The target was Survivin, with the sequence: MSDMRARIKEALEEFDMHFFNDRLETFKDWPFQENCECTPEKLAAAGFVYCGTENEPDLVKCYVCLKELDGWEPEDDPWKEHVGHSGACPFLKYENIMGITLKEFCELEKARMMNHCMKGIKHSKAEWSEKRDEIQEKIFGKQKQ

The starting antibody Fv, numbered sequentially along each chain, was: VH: QVQLKESGPGLVAPSQSLSITCTVSGFSHDMYLDNWVRQPPGKGLEWLGMIYNEGSIDYNSALKSRLSISKDNSKSQVFLKMNSLHTDDTARYYCARSEVRYMEYWGQGTTLTVSS VL: DIQMTQSPASLSASVGETVTITCRASGNINKYLAWYQQKQGKSPQLLVYYASELADGVPSRFSGSGSGTQYSLKINSLQPEDFGSYYCQHDKNTPLTFGGGTKLEIK

All structures and changes in binding described here were predicted computationally, and none was measured.

The first design took the starting Fv as its template and combined heavy D58G with light Y32T. Heavy D58 had only grazed target K80, whereas light Y32 had packed against target L69 and H85 and hydrogen-bonded to the D70 backbone. The variant was predicted to behave as a severely compromised binder. No reliable pose emerged, and loss of the aromatic ring was a plausible but unisolated cause.

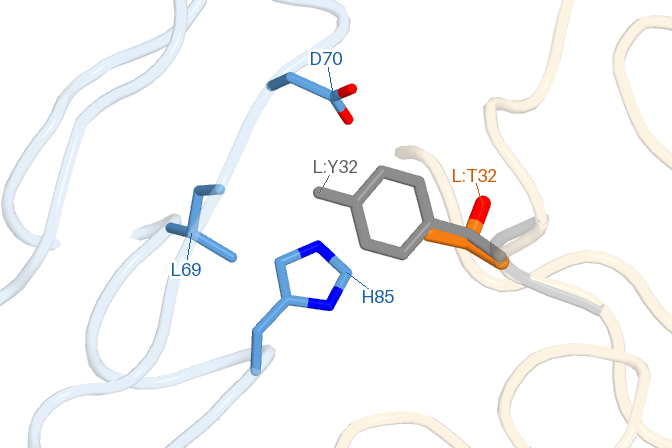
Light Y32T laid onto the template's pose, with the old side chain gray, the new one orange and target L69, D70 and H85 blue. Throughout, dashed lines are the polar contacts of just the one model drawn; the text follows the consensus of the predictions, so the two can differ.

Heavy V100I was next paired with light Y32K, replacing the same tyrosine and a valine that had rested on target G84, H85 and S86. This variant showed greatly reduced predicted binding and could not be placed with confidence. Lysine may have been a poor substitute for a flat ring, although crowding by isoleucine was also possible.

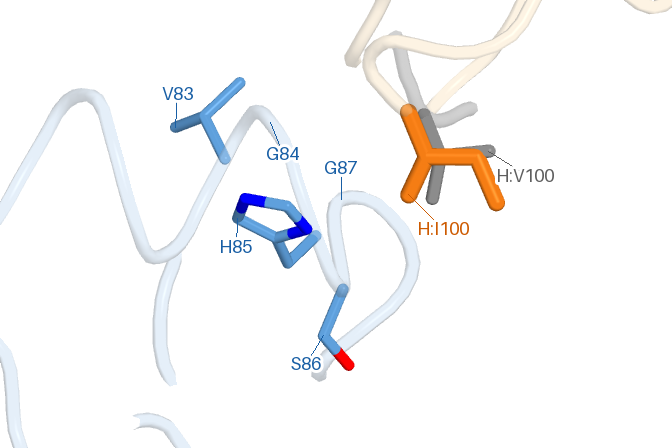
Heavy V100I beside target residues V83 to G87.

Heavy E99P and R101S both altered CDR-H3. The original residues had formed backbone hydrogen bonds with target G87 and G84, respectively, and the arginine had also made a salt bridge with target E81 and hydrogen bonds to H85 and the K80 backbone. In the prediction, the pair seemed to hurt binding badly, leaving no dependable pose. Either edit could have been responsible, since proline lacks a backbone amide hydrogen and serine lacks arginine's reach and charge.

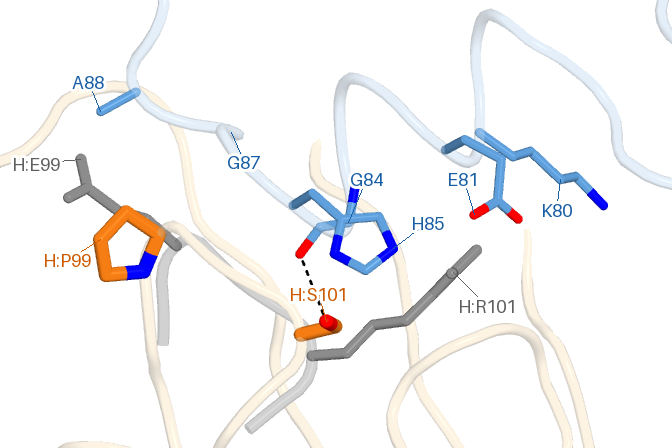
Heavy R101S and E99P with target K80, E81, G84, H85, G87 and A88.

Heavy R101H changed that arginine alone, and the variant behaved as a compromised binder in the model. Histidine kept the contacts with target G84 but lost those with K80, E81 and H85, presumably being too short and mostly uncharged. Light Y32 also lost its hold on target L69 and D70, and new contacts elsewhere apparently did not compensate.

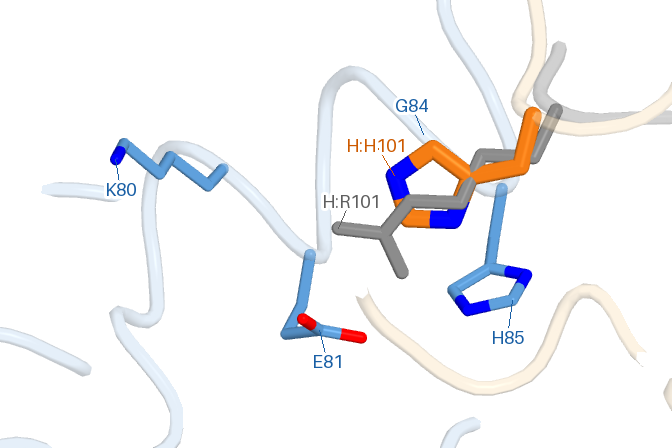
Heavy R101H with target K80, E81, G84 and H85.

Light N30S and K92H replaced an asparagine that had lain against target G71 and a lysine that had bonded to the G71 backbone and paired with target E73. The variant showed reduced predicted binding. Both new residues hydrogen-bonded to target D70, and the histidine also contacted G71 and H85, but the lost salt bridge may have outweighed these gains.

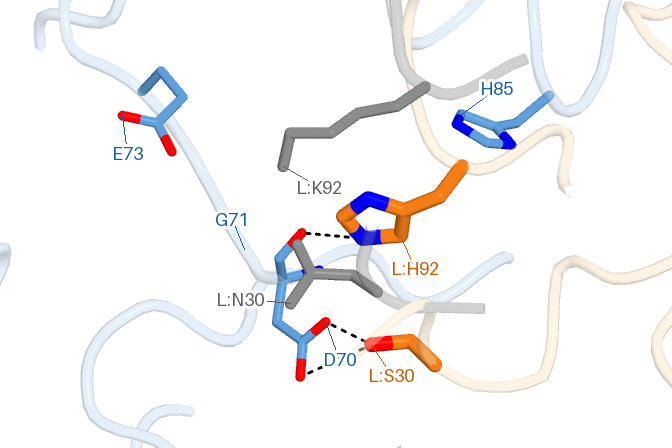
Light K92H and N30S with target D70, G71, E73 and H85.

Heavy M31R and V100S exchanged a methionine that had brushed target G87 and L92 and the valine lying over target G84 to S86. Together they seemed to help predicted binding, and this design became the template. Serine hydrogen-bonded to the target H85 backbone and arginine to that of A88, while heavy L33 settled against target G84. Supplying polar partners to the backbone probably outweighed the arginine's closeness to the like-charged target K93, though neither edit could be credited alone.

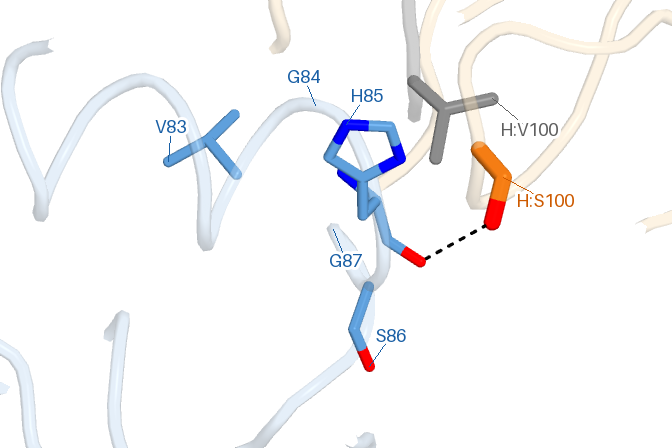
Heavy V100S beside target residues V83 to G87.

Heavy Y52F and light Y32F removed the hydroxyls from tyrosines that had contacted target K80 and target L69, D70 and H85, respectively. The variant was predicted to be a poorer binder than the new template. Both rings kept their packing, but the hydrogen bond to the target D70 backbone disappeared, as did the packing of heavy R31 on target K93. This suggested, without isolating it, a role for the light-chain hydroxyl.

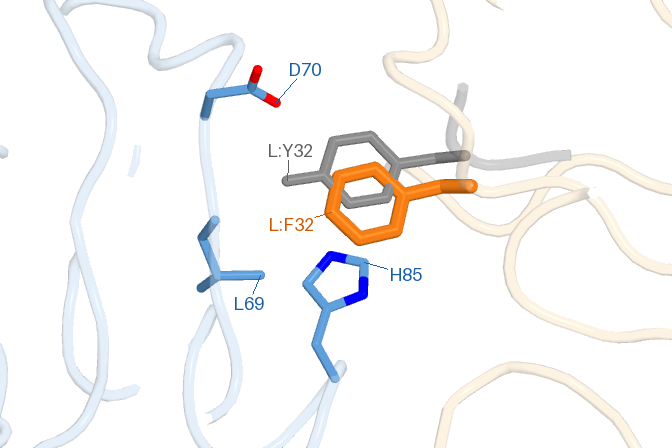
Light Y32F with target L69, D70 and H85.

Light N30G removed the side chain that had rested on target G71, and the variant showed weaker modelled binding. Glycine made no lasting contact, and heavy Y52 and D58 both lost their interactions with target K80, although light Y50 gained a bond to the target E68 backbone. The asparagine may therefore have helped to seat the whole Fv.

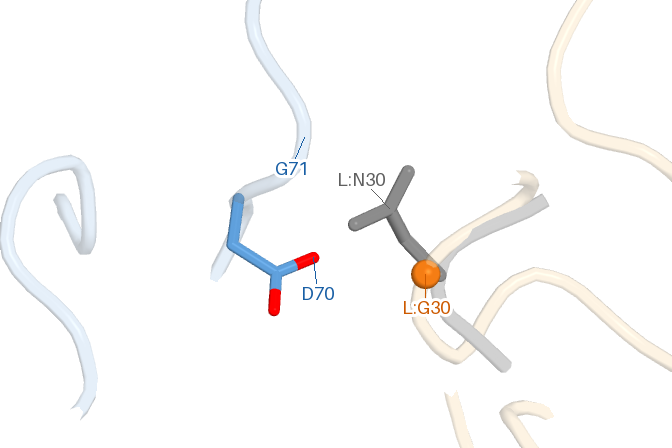
Light N30G with target D70 and G71.

Heavy R101S was then combined with light D91Q. The arginine had engaged target E81, G84 and H85, while the aspartate had scarcely reached H85. These edits appeared very damaging to predicted binding, and no trustworthy pose was found. Given the result with histidine, loss of the arginine was the likelier cause.

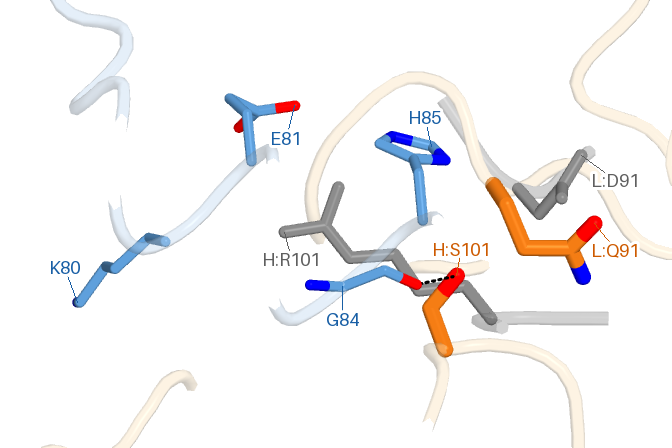
Heavy R101S and light D91Q with target K80, E81, G84 and H85.

Heavy Y52K and light Y32K put lysines in place of the rings that had packed on target K80 and on target L69 and H85. In the model, the variant behaved as a far poorer binder, with no well-defined pose. Lost aromatic packing and repulsion from target K80 were both possible explanations.

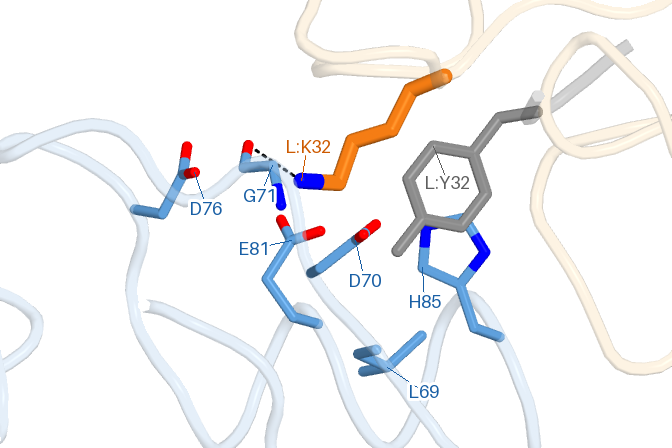
Light Y32K with target L69, D70, G71, D76, E81 and H85.

Heavy S100T added a methyl group to the serine that had hydrogen-bonded to the target H85 backbone. The variant showed diminished predicted binding. Threonine still touched H85 but no longer made the bond, and heavy R31 slipped off target K93. Branching probably turned the hydroxyl away from its partner.

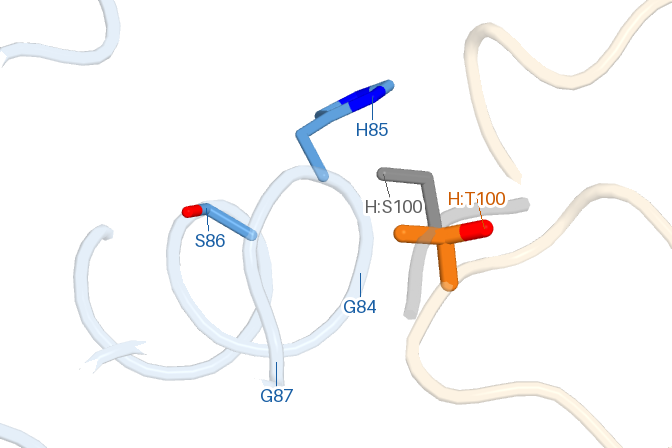
Heavy S100T beside target residues G84 to G87.

Heavy S56H and S98G replaced serines that had made no consistent contact with the target. The pair seemed to benefit computed binding, and both edits entered the template. Histidine reached target K80 with a hydrogen bond, glycine stayed out of contact, and light E53 lost a salt bridge with target K122. The gain could have come from the new bond or from greater backbone freedom in CDR-H3.

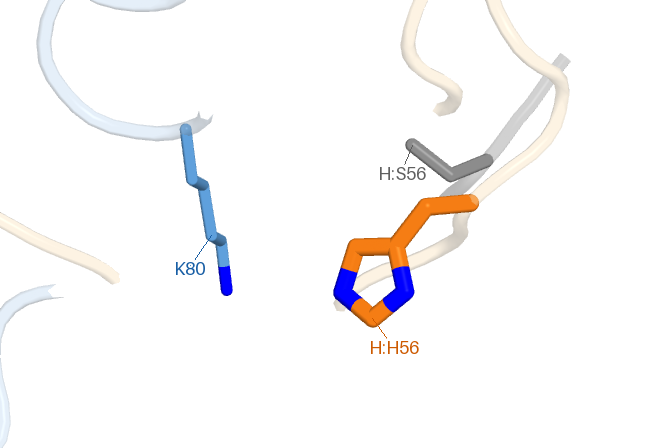
Heavy S56H with target K80.

Light N30L substituted a hydrophobic side chain of similar size for the asparagine against target G71. The variant was modelled as a compromised binder. Leucine retained that packing, but light Y32 and heavy R31 lost their bonds to the target D70 and G87 backbones, and heavy L33 left target G84. As with glycine, the edit seemed to disturb the fit well beyond its own position.

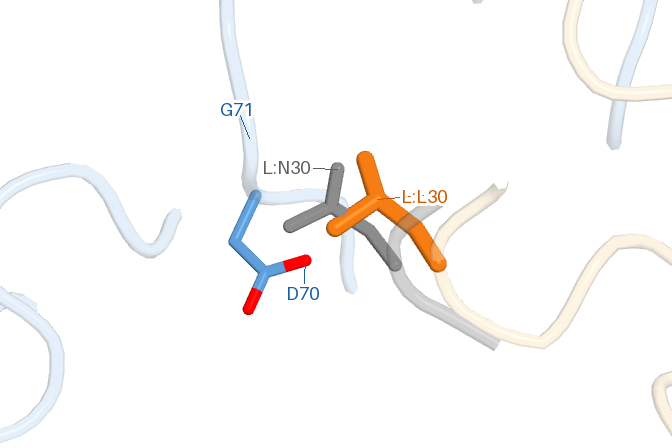
Light N30L with target D70 and G71.

Heavy R101S and light N30K replaced the arginine spanning target E81, G84 and H85 and the asparagine on target G71. This variant showed sharply reduced predicted binding. It gave no credible pose from which to read contacts, but single edits at each position had already been unfavorable, so both changes may have contributed.

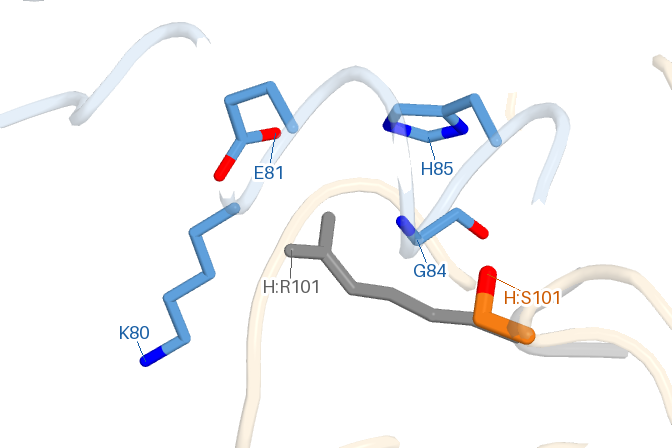
Heavy R101S laid onto the template's pose, with target K80, E81, G84 and H85.

Heavy G55R placed a long, positive side chain at a CDR-H2 position that had lacked any stable target contact. It appeared to help predicted binding and was carried into the template. The arginine formed a salt bridge with target E95, heavy Y52 gained a hydrogen bond to the target G87 backbone, and heavy R31 moved its bond from target G87 to A88. Reaching an acidic residue inaccessible to glycine was the likely benefit.

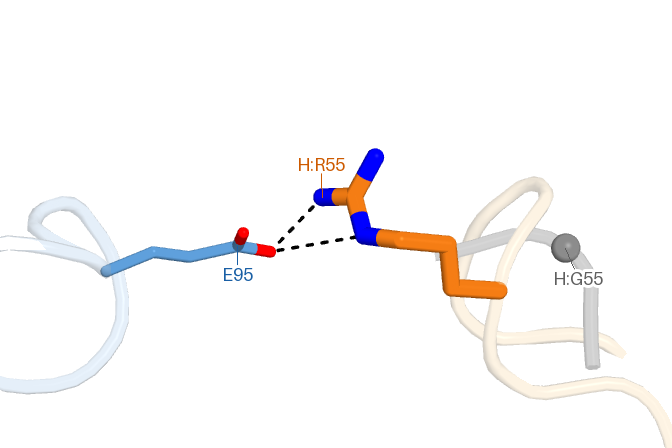
Heavy G55R with target E95.

Heavy L33W and light K92R enlarged the leucine on target G84 and the lysine that had engaged target G71 and E73. The variant was predicted to behave as a weaker binder. Tryptophan added packing and a hydrogen bond at target V83, while arginine kept the G71 bond but paired with target D76 and E81 instead of E73. Heavy D58 also lost its salt bridge with target K80. The original charge pairs may have mattered more than the new ones, but the contacts did not clearly explain the result.

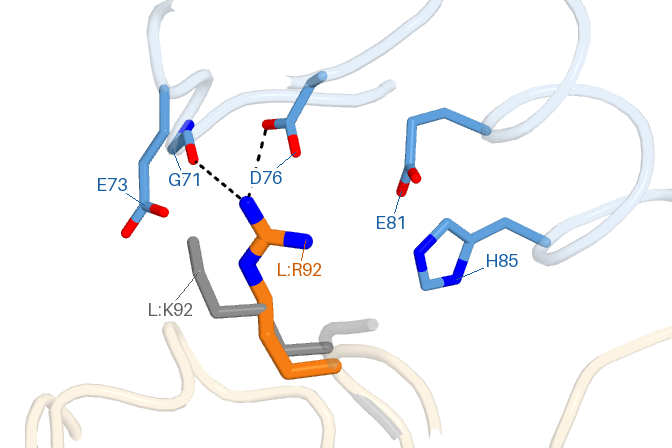
Light K92R with target G71, E73, D76, E81 and H85.

Heavy R31Y was paired with light D91E. The arginine had bonded to the target A88 backbone and lain against A88 and K93, and the aspartate had only skimmed target H85. The variant showed essentially unchanged predicted binding, and the template was retained. Tyrosine packed against K93 without contacting A88, and glutamate remained marginal. Relief of charge repulsion may have offset the lost hydrogen bond.

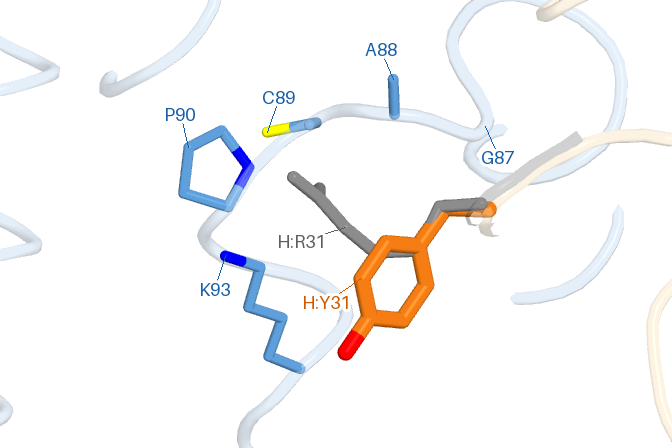
Heavy R31Y with target G87, A88, C89, P90 and K93.

The best design overall thus carried heavy M31R, G55R, S56H, S98G and V100S, with the light chain unchanged. It had a confidently modelled interface and was predicted to bind far better than the starting Fv.

Its sequence was: VH: QVQLKESGPGLVAPSQSLSITCTVSGFSHDRYLDNWVRQPPGKGLEWLGMIYNERHIDYNSALKSRLSISKDNSKSQVFLKMNSLHTDDTARYYCARGESRYMEYWGQGTTLTVSS VL: DIQMTQSPASLSASVGETVTITCRASGNINKYLAWYQQKQGKSPQLLVYYASELADGVPSRFSGSGSGTQYSLKINSLQPEDFGSYYCQHDKNTPLTFGGGTKLEIK

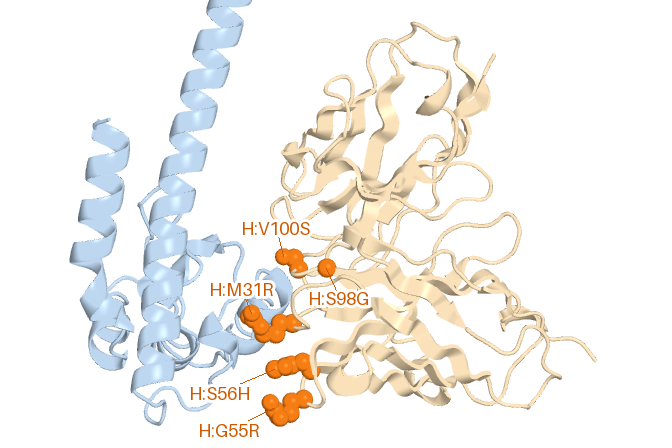
The final complex, with the target pale blue, the binder pale orange and the side chains that differ from the start as orange spheres.

Taken together, the predictions favored a binder that hydrogen-bonded to the target backbone from G84 to A88 and matched the charges around it. In CDR-H3, this meant arginine at heavy 101 to reach target E81 and H85, a small unbranched hydroxyl at heavy 100, and a backbone at heavy 99 able to pair with target G87. On the light chain, they favored tyrosine at 32 against target L69, D70 and H85, asparagine at 30 against target G71, and lysine at 92 opposite target E73. Heavy R55 and D58 supplied complementary charges for target E95 and K80. Heavy H56 and G98 were favored only as a pair, and the histidine's bond to target K80 was not among the final contacts. Heavy 31 appeared more permissive, accepting tyrosine alongside light D91E.

The predictions disfavored shortening heavy R101 or removing the ring of light Y32, one of which occurred in every design that fared far worse, although always with another edit. They also weighed against threonine at heavy 100, glycine or leucine at light 30, and designs that gave up the salt bridge to target E73, even when new contacts appeared in its place.